Researcher: The target is the crossover junction endodeoxyribonuclease RuvC from the Terrabacteria group.

Target sequence: MDNIKILLSLDQSTKKTGFCIVKNGKYYKSGVLVVNENEKAYERMRLMNEKISELISKVKPDYVVFEQIQFQHNYSTYRQLAQLQGIIMAYLFTHDIPFTVIESTAWKSFIGITGKKREEQKKNTQKFVLDKYGLDVTDDEADSIGIAEWSIAHIIERIE

Starting minibinder: EEEFFNGYSRKEAKKILKKEIKKFYKLAMKFLKNGDDDDDDDEKEYTLAELYFYVQLYRFFFN

Modelled complex:
Amino acid sequence: MDNIKILLSLDQSTKKTGFCIVKNGKYYKSGVLVVNENEKAYERMRLMNEKISELISKVKPDYVVFEQIQFQHNYSTYRQLAQLQGIIMAYLFTHDIPFTVIESTAWKSFIGITGKKREEQKKNTQKFVLDKYGLDVTDDEADSIGIAEWSIAHIIERIE
Amino acid sequence: EEEFFNGYSRKEAKKILKKEIKKFYKLAMKFLKNGDDDDDDDEKEYTLAELYFYVQLYRFFFN
């Protein structure tokens, strides 16, 4: 059966993870999972995995979509993000939940996010969310909604 | 069944790889839960690297 009733998008990091839940092809709920930034790196990873795993176990998604991790400032941060993503993928594989990883440019291009600078793109993503859903959200939550918009069109509607 | 990898069928290889993923996931959770002791960082890094490797291999062939 290829009908996706519940899709979960993740804009994942060890400190803040944006998520969006899509039910029956429509926005349902979104939010941000937060871990205290003063925790050590392995503890942040453990705590964020616990929060994401709890979310997945509660939501019971038929499909998950991640944003591809980008190298930004240093290798240690990139490695930690990759390690967490690997842990979450392991959880998904052992629970038979399919997933896809997409580039940030894919969903930004799809929903028409413009701007040369990261800050401008963040504001424009928040504006998109406000215009479409009437939601005043942080950038992490807005990005997760942007990923969900791409996923509705390309994963849910194309699978049908 | 046809051979896929090292004398295993595709179905057999998938089952074996999933088992390895479960094994390293449990080890990773154990080592992260014991994260108070920095002396074990090499073991944590090795376990997380092995988990990542098996997950990407599974993803490449079976996702």

Modeller: All structures and outcomes here are computed predictions, and none has been tested experimentally.

Researcher: What does L32E, in the binder's first helix, do?

Modeller: The predicted effect is negative, so leucine stays. L32 rests against the target's Y42, M45 and R46, whereas the glutamate variant has no reliable placement on the target. Despite the nearby arginine, a charged group probably suits this spot less well than a nonpolar one.

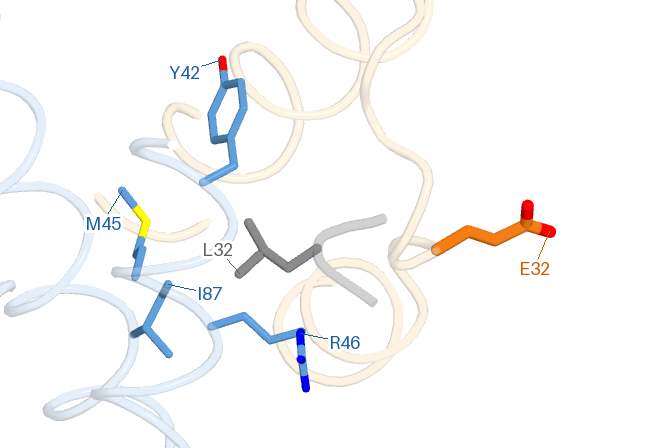
L32E laid onto the earlier design's pose, with the old side chain in gray, the new one in orange, and target Y42, M45, R46 and I87 in blue. In every panel, a dashed line is a polar contact in that particular model; the text goes by what most predictions agree on, which may be fewer bonds.

Researcher: What about L48M, in the second helix?

Modeller: It is predicted to be damaging and is not kept. Leucine touches target Y42, Q83 and I87, while methionine retains Q83 and I87 but loses Y42. Binder R59 gains a contact with target M89, apparently without compensating. Leucine's branched shape may fill this space better than a flexible, unbranched chain.

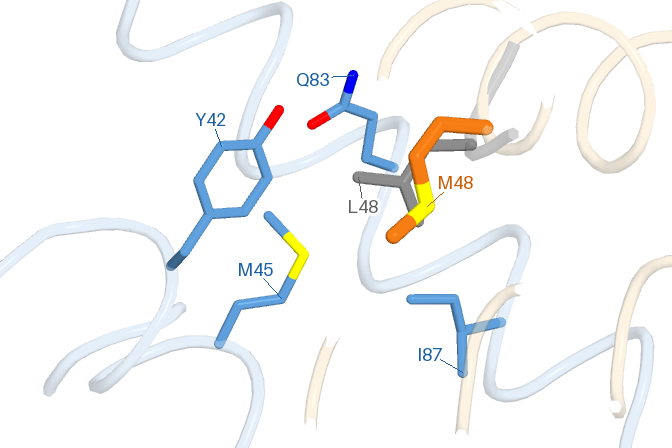
L48M beside target Y42, M45, Q83 and I87.

Researcher: How does L32I fare?

Modeller: The predicted effect is strongly negative, and L32 remains. The packing against target Y42, M45 and R46 gives way to an uncertain binding arrangement. Isoleucine is also nonpolar but branches closer to the backbone, so together with L32E this suggests that shape matters here as well as hydrophobicity.

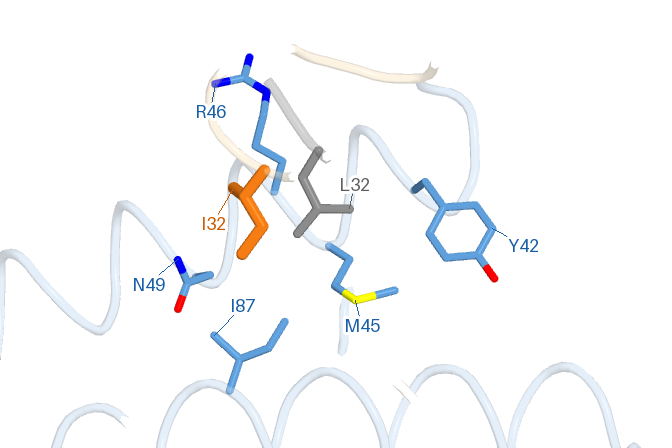
L32I among target Y42, M45, R46, N49 and I87.

Researcher: And N63Y, at the binder's C-terminus?

Modeller: It is predicted to be tolerated, with no clear gain, so the starting sequence is still the best design so far. This loop asparagine touches target F93 and hydrogen-bonds to the backbone of F99. Tyrosine preserves that and adds packing against target P98 and F99. Elsewhere, binder K33 meets target R46 and binder L48 meets target M45, so extra contacts need not mean a better design.

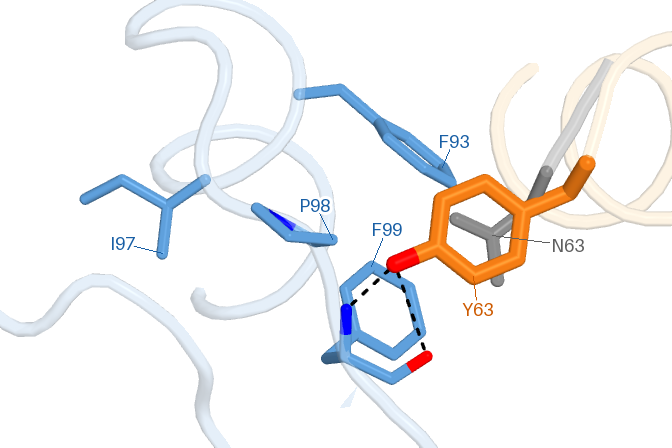
N63Y with target F93, I97, P98 and F99.

Researcher: What happens with V55L, in the second helix?

Modeller: This mutation is predicted to be severely damaging, so valine is retained. V55 sits against target M89, A90 and F93, and with leucine no dependable complex emerges. The helices probably approach too closely here to accommodate a longer side chain.

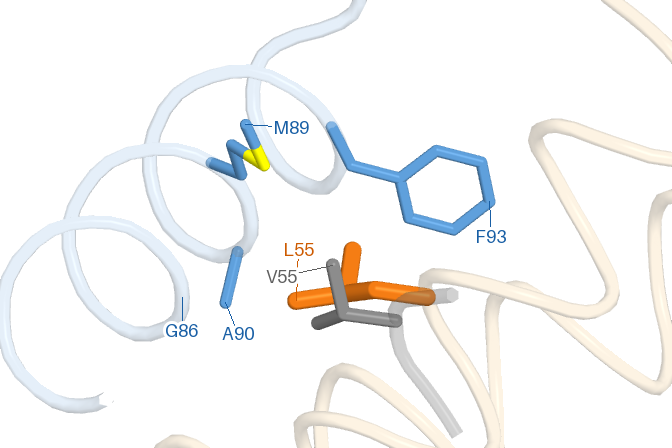
V55L facing target G86, M89, A90 and F93.

Researcher: What does E45R, earlier in that helix, do?

Modeller: Its predicted effect is negative, and it is dropped. Glutamate forms a salt bridge with target R79 and hydrogen bonds with Y42 and Q83, while arginine only grazes Y42. Binder D37 picks up contacts with target K40 and A41, including a hydrogen bond to the A41 backbone. These seem insufficient to offset losing the polar network and placing a positive charge near R79.

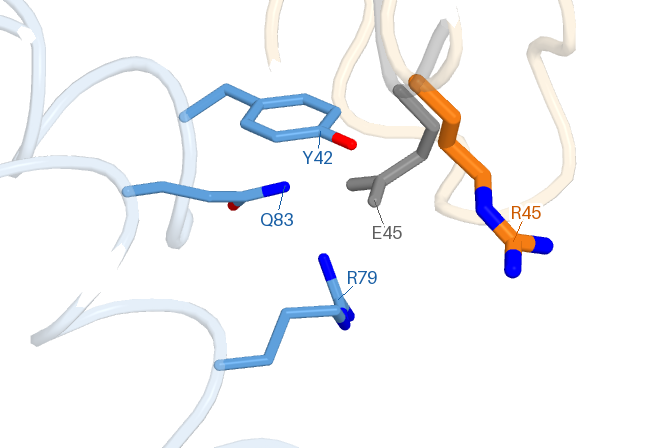
E45R near target Y42, R79 and Q83.

Researcher: How about R59Y, toward the end of the second helix?

Modeller: It is predicted to be advantageous, and this variant becomes the best design so far. Arginine lies against target F93, F99 and V101. Tyrosine keeps those partners, adds M89 and hydrogen-bonds to the V101 backbone. Nearby, binder V55 reaches target G86, and binder Q56 touches target M89 and hydrogen-bonds to Q85. A ring tipped with a hydroxyl plausibly suits this nonpolar patch, which has an accessible strand backbone at its edge.

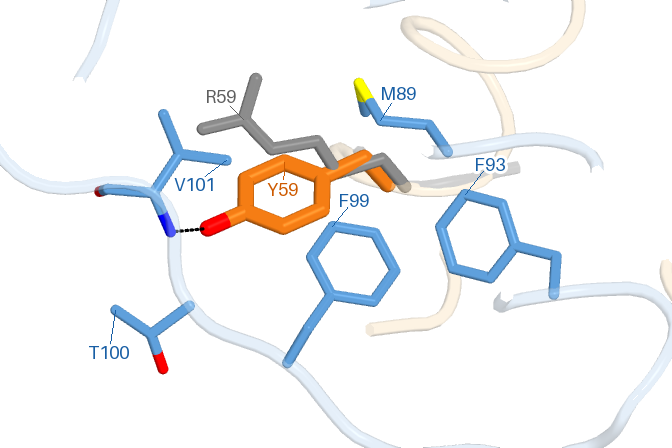
R59Y with target M89, F93, F99, T100 and V101.

Researcher: With Y59 in place, what does the neighbouring mutation Y58K do?

Modeller: The predicted effect is strongly negative, so Y58 stays. Its ring leans on target F93, and the lysine variant cannot be positioned with confidence. A flexible, charged side chain is probably a poor substitute for an aromatic partner to that phenylalanine.

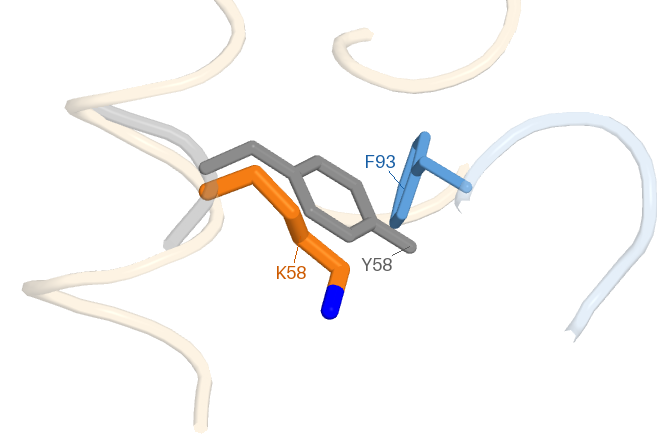
Y58K beside target F93.

Researcher: And A49D, also in the second helix?

Modeller: That is predicted to be damaging, and alanine is kept. A49 has no consistent contact with the target, whereas aspartate makes a salt bridge to target R79 and a hydrogen bond to Q83. Binder I21 also gains target F93. However, binder L32 loses target Y42, binder Y59 loses target F93, and the hydrogen bond from binder Q56 to target Q85 disappears. The new polar interactions may come at the expense of the wider fit.

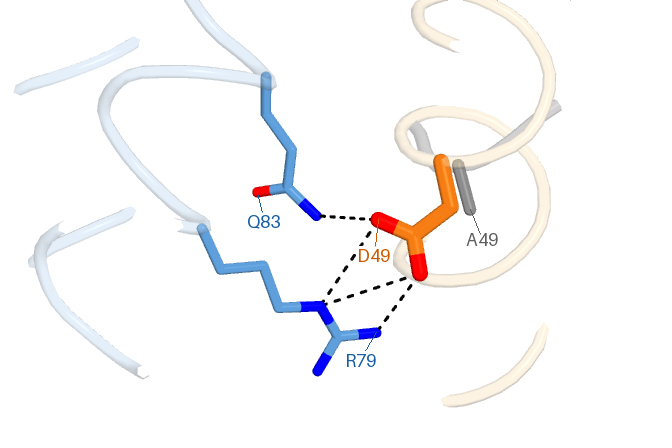
A49D near target R79 and Q83.

Researcher: What is the outcome for L48T?

Modeller: It has a large negative predicted effect and is not adopted. Where leucine spans target Y42, Q83 and I87, threonine leaves the binder without a credible placement. It is shorter, more polar and less favorable in a helix. Since methionine also falls short, this position seems to need both leucine's reach and its shape.

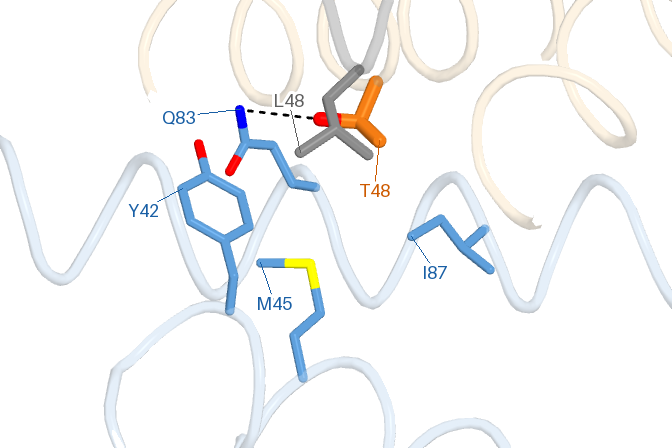
L48T among target Y42, M45, Q83 and I87.

Researcher: How does V55A compare?

Modeller: Alanine is predicted to be tolerated, about level with the best design so far, which keeps valine. V55 contacts target G86, M89, A90 and F93, while alanine reaches only M89. Alongside V55L, made before Y59 was introduced, this suggests that avoiding crowding matters more here than filling all the space.

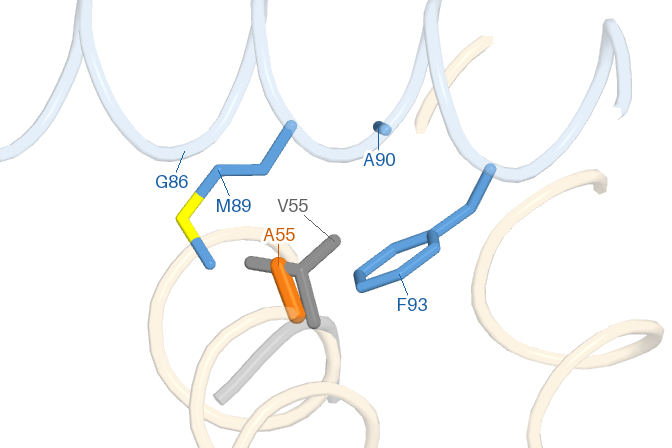
V55A facing target G86, M89, A90 and F93.

Researcher: What does N63Y do now that the binder carries Y59?

Modeller: This time the predicted effect is negative, so N63 remains. As before, tyrosine keeps the contact with target F93 and the hydrogen bond to the F99 backbone, and adds packing against P98 and F99. These contacts don't explain the decline, but the result shows that a mutation neutral in one design can be costly in another.

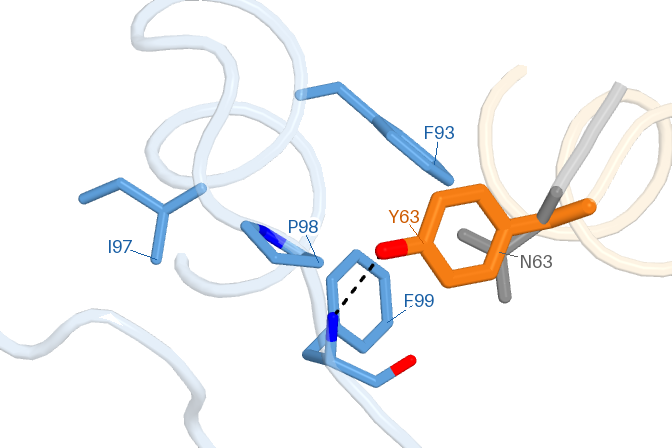
N63Y beside target F93, I97, P98 and F99.

Researcher: What about Y59L?

Modeller: It is predicted to be highly damaging, and tyrosine stays. Leucine still touches target M89 and F99 but loses F93 and V101, along with the backbone hydrogen bond. Binder V55 loses target G86 and F93, and binder Q56 no longer bonds to target Q85, although binder K18 and I21 gain target F93. Hydrophobicity alone appears insufficient, though this variant cannot separate the value of tyrosine's ring from that of its hydroxyl.

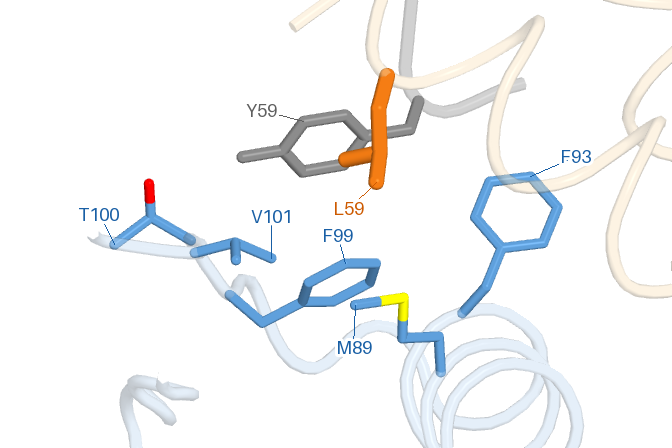
Y59L with target M89, F93, F99, T100 and V101.

Researcher: What does K18M, in the first helix, do?

Modeller: The predicted effect is positive, so M18 joins Y59 in the best design so far. Lysine touches target T94 and forms a salt bridge with D96. Methionine gives these up and settles against target F93. Covering more of that aromatic side chain may be worth more than a salt bridge that must compete with water.

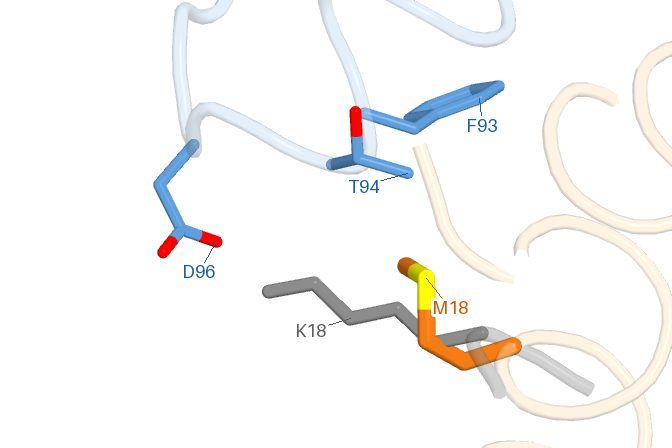
K18M near target F93, T94 and D96.

Researcher: How does Y58K fare with M18 present?

Modeller: It is again predicted to be severely damaging, and Y58 is retained. Tyrosine contacts target F93, while the lysine variant has no trustworthy docking position. Binder M18 touches the same phenylalanine in the best design so far, but apparently cannot make up for this substitution.

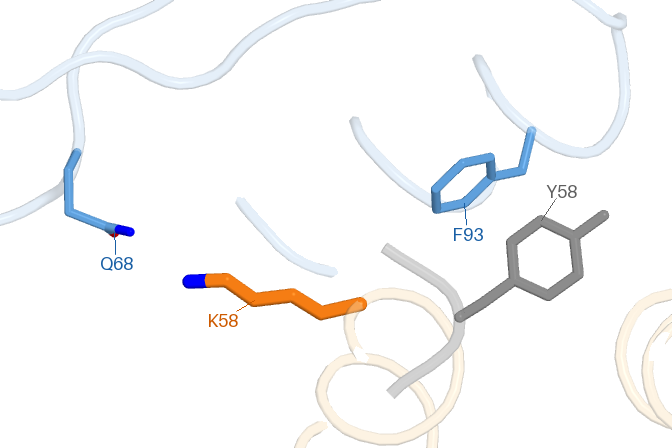
Y58K laid onto the earlier design's pose, with target Q68 and F93.

Researcher: And Y25Q, in the first helix?

Modeller: Its predicted effect is strongly negative, so it is not carried forward. Y25 lies across target A90 and Y91, and with glutamine the arrangement of the complex becomes uncertain. A smaller, polar amide probably cannot replace the broad face that the ring presents to this target helix.

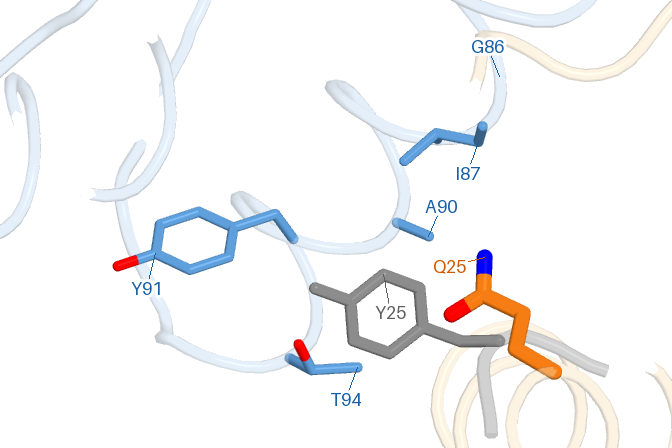
Y25Q laid onto the earlier design's pose, with target G86, I87, A90, Y91 and T94.

Researcher: Which design is best overall?

Modeller: The K18M/R59Y variant, which is predicted to be far better than the start and has a confidently modelled interface.

Its sequence is: EEEFFNGYSRKEAKKILMKEIKKFYKLAMKFLKNGDDDDDDDEKEYTLAELYFYVQLYYFFFN

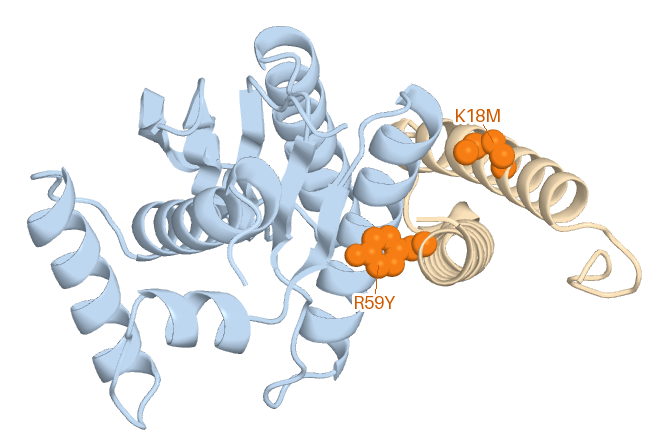
The whole final complex, with the target in pale blue, the binder in pale orange and the K18M/R59Y side chains as orange spheres.

Researcher: What does this target want from a binder?

Modeller: The predictions favor nonpolar packing along the target helix that carries I87, M89, A90 and F93. Around target F93, they prefer methionine to lysine at binder position 18, and tyrosine at both 58 and 59, with Y59 also bonding to the backbone of target V101. Binder Y25 supplies an aromatic face for target A90 and Y91, while position 55 does best with a small side chain such as valine or alanine.

Toward target Y42, the predictions favor leucine specifically at binder positions 32 and 48, and glutamate at 45 to engage target Y42, R79 and Q83. They argue against reversing that charge, swapping those leucines even for the similar residues tried, enlarging position 55, or replacing the binder's tyrosines at 25, 58 and 59 with nonaromatic residues. They also favor leaving binder A49 and N63 alone, since the added contacts from aspartate at 49 or tyrosine at 63 bring no predicted benefit and can make the design worse.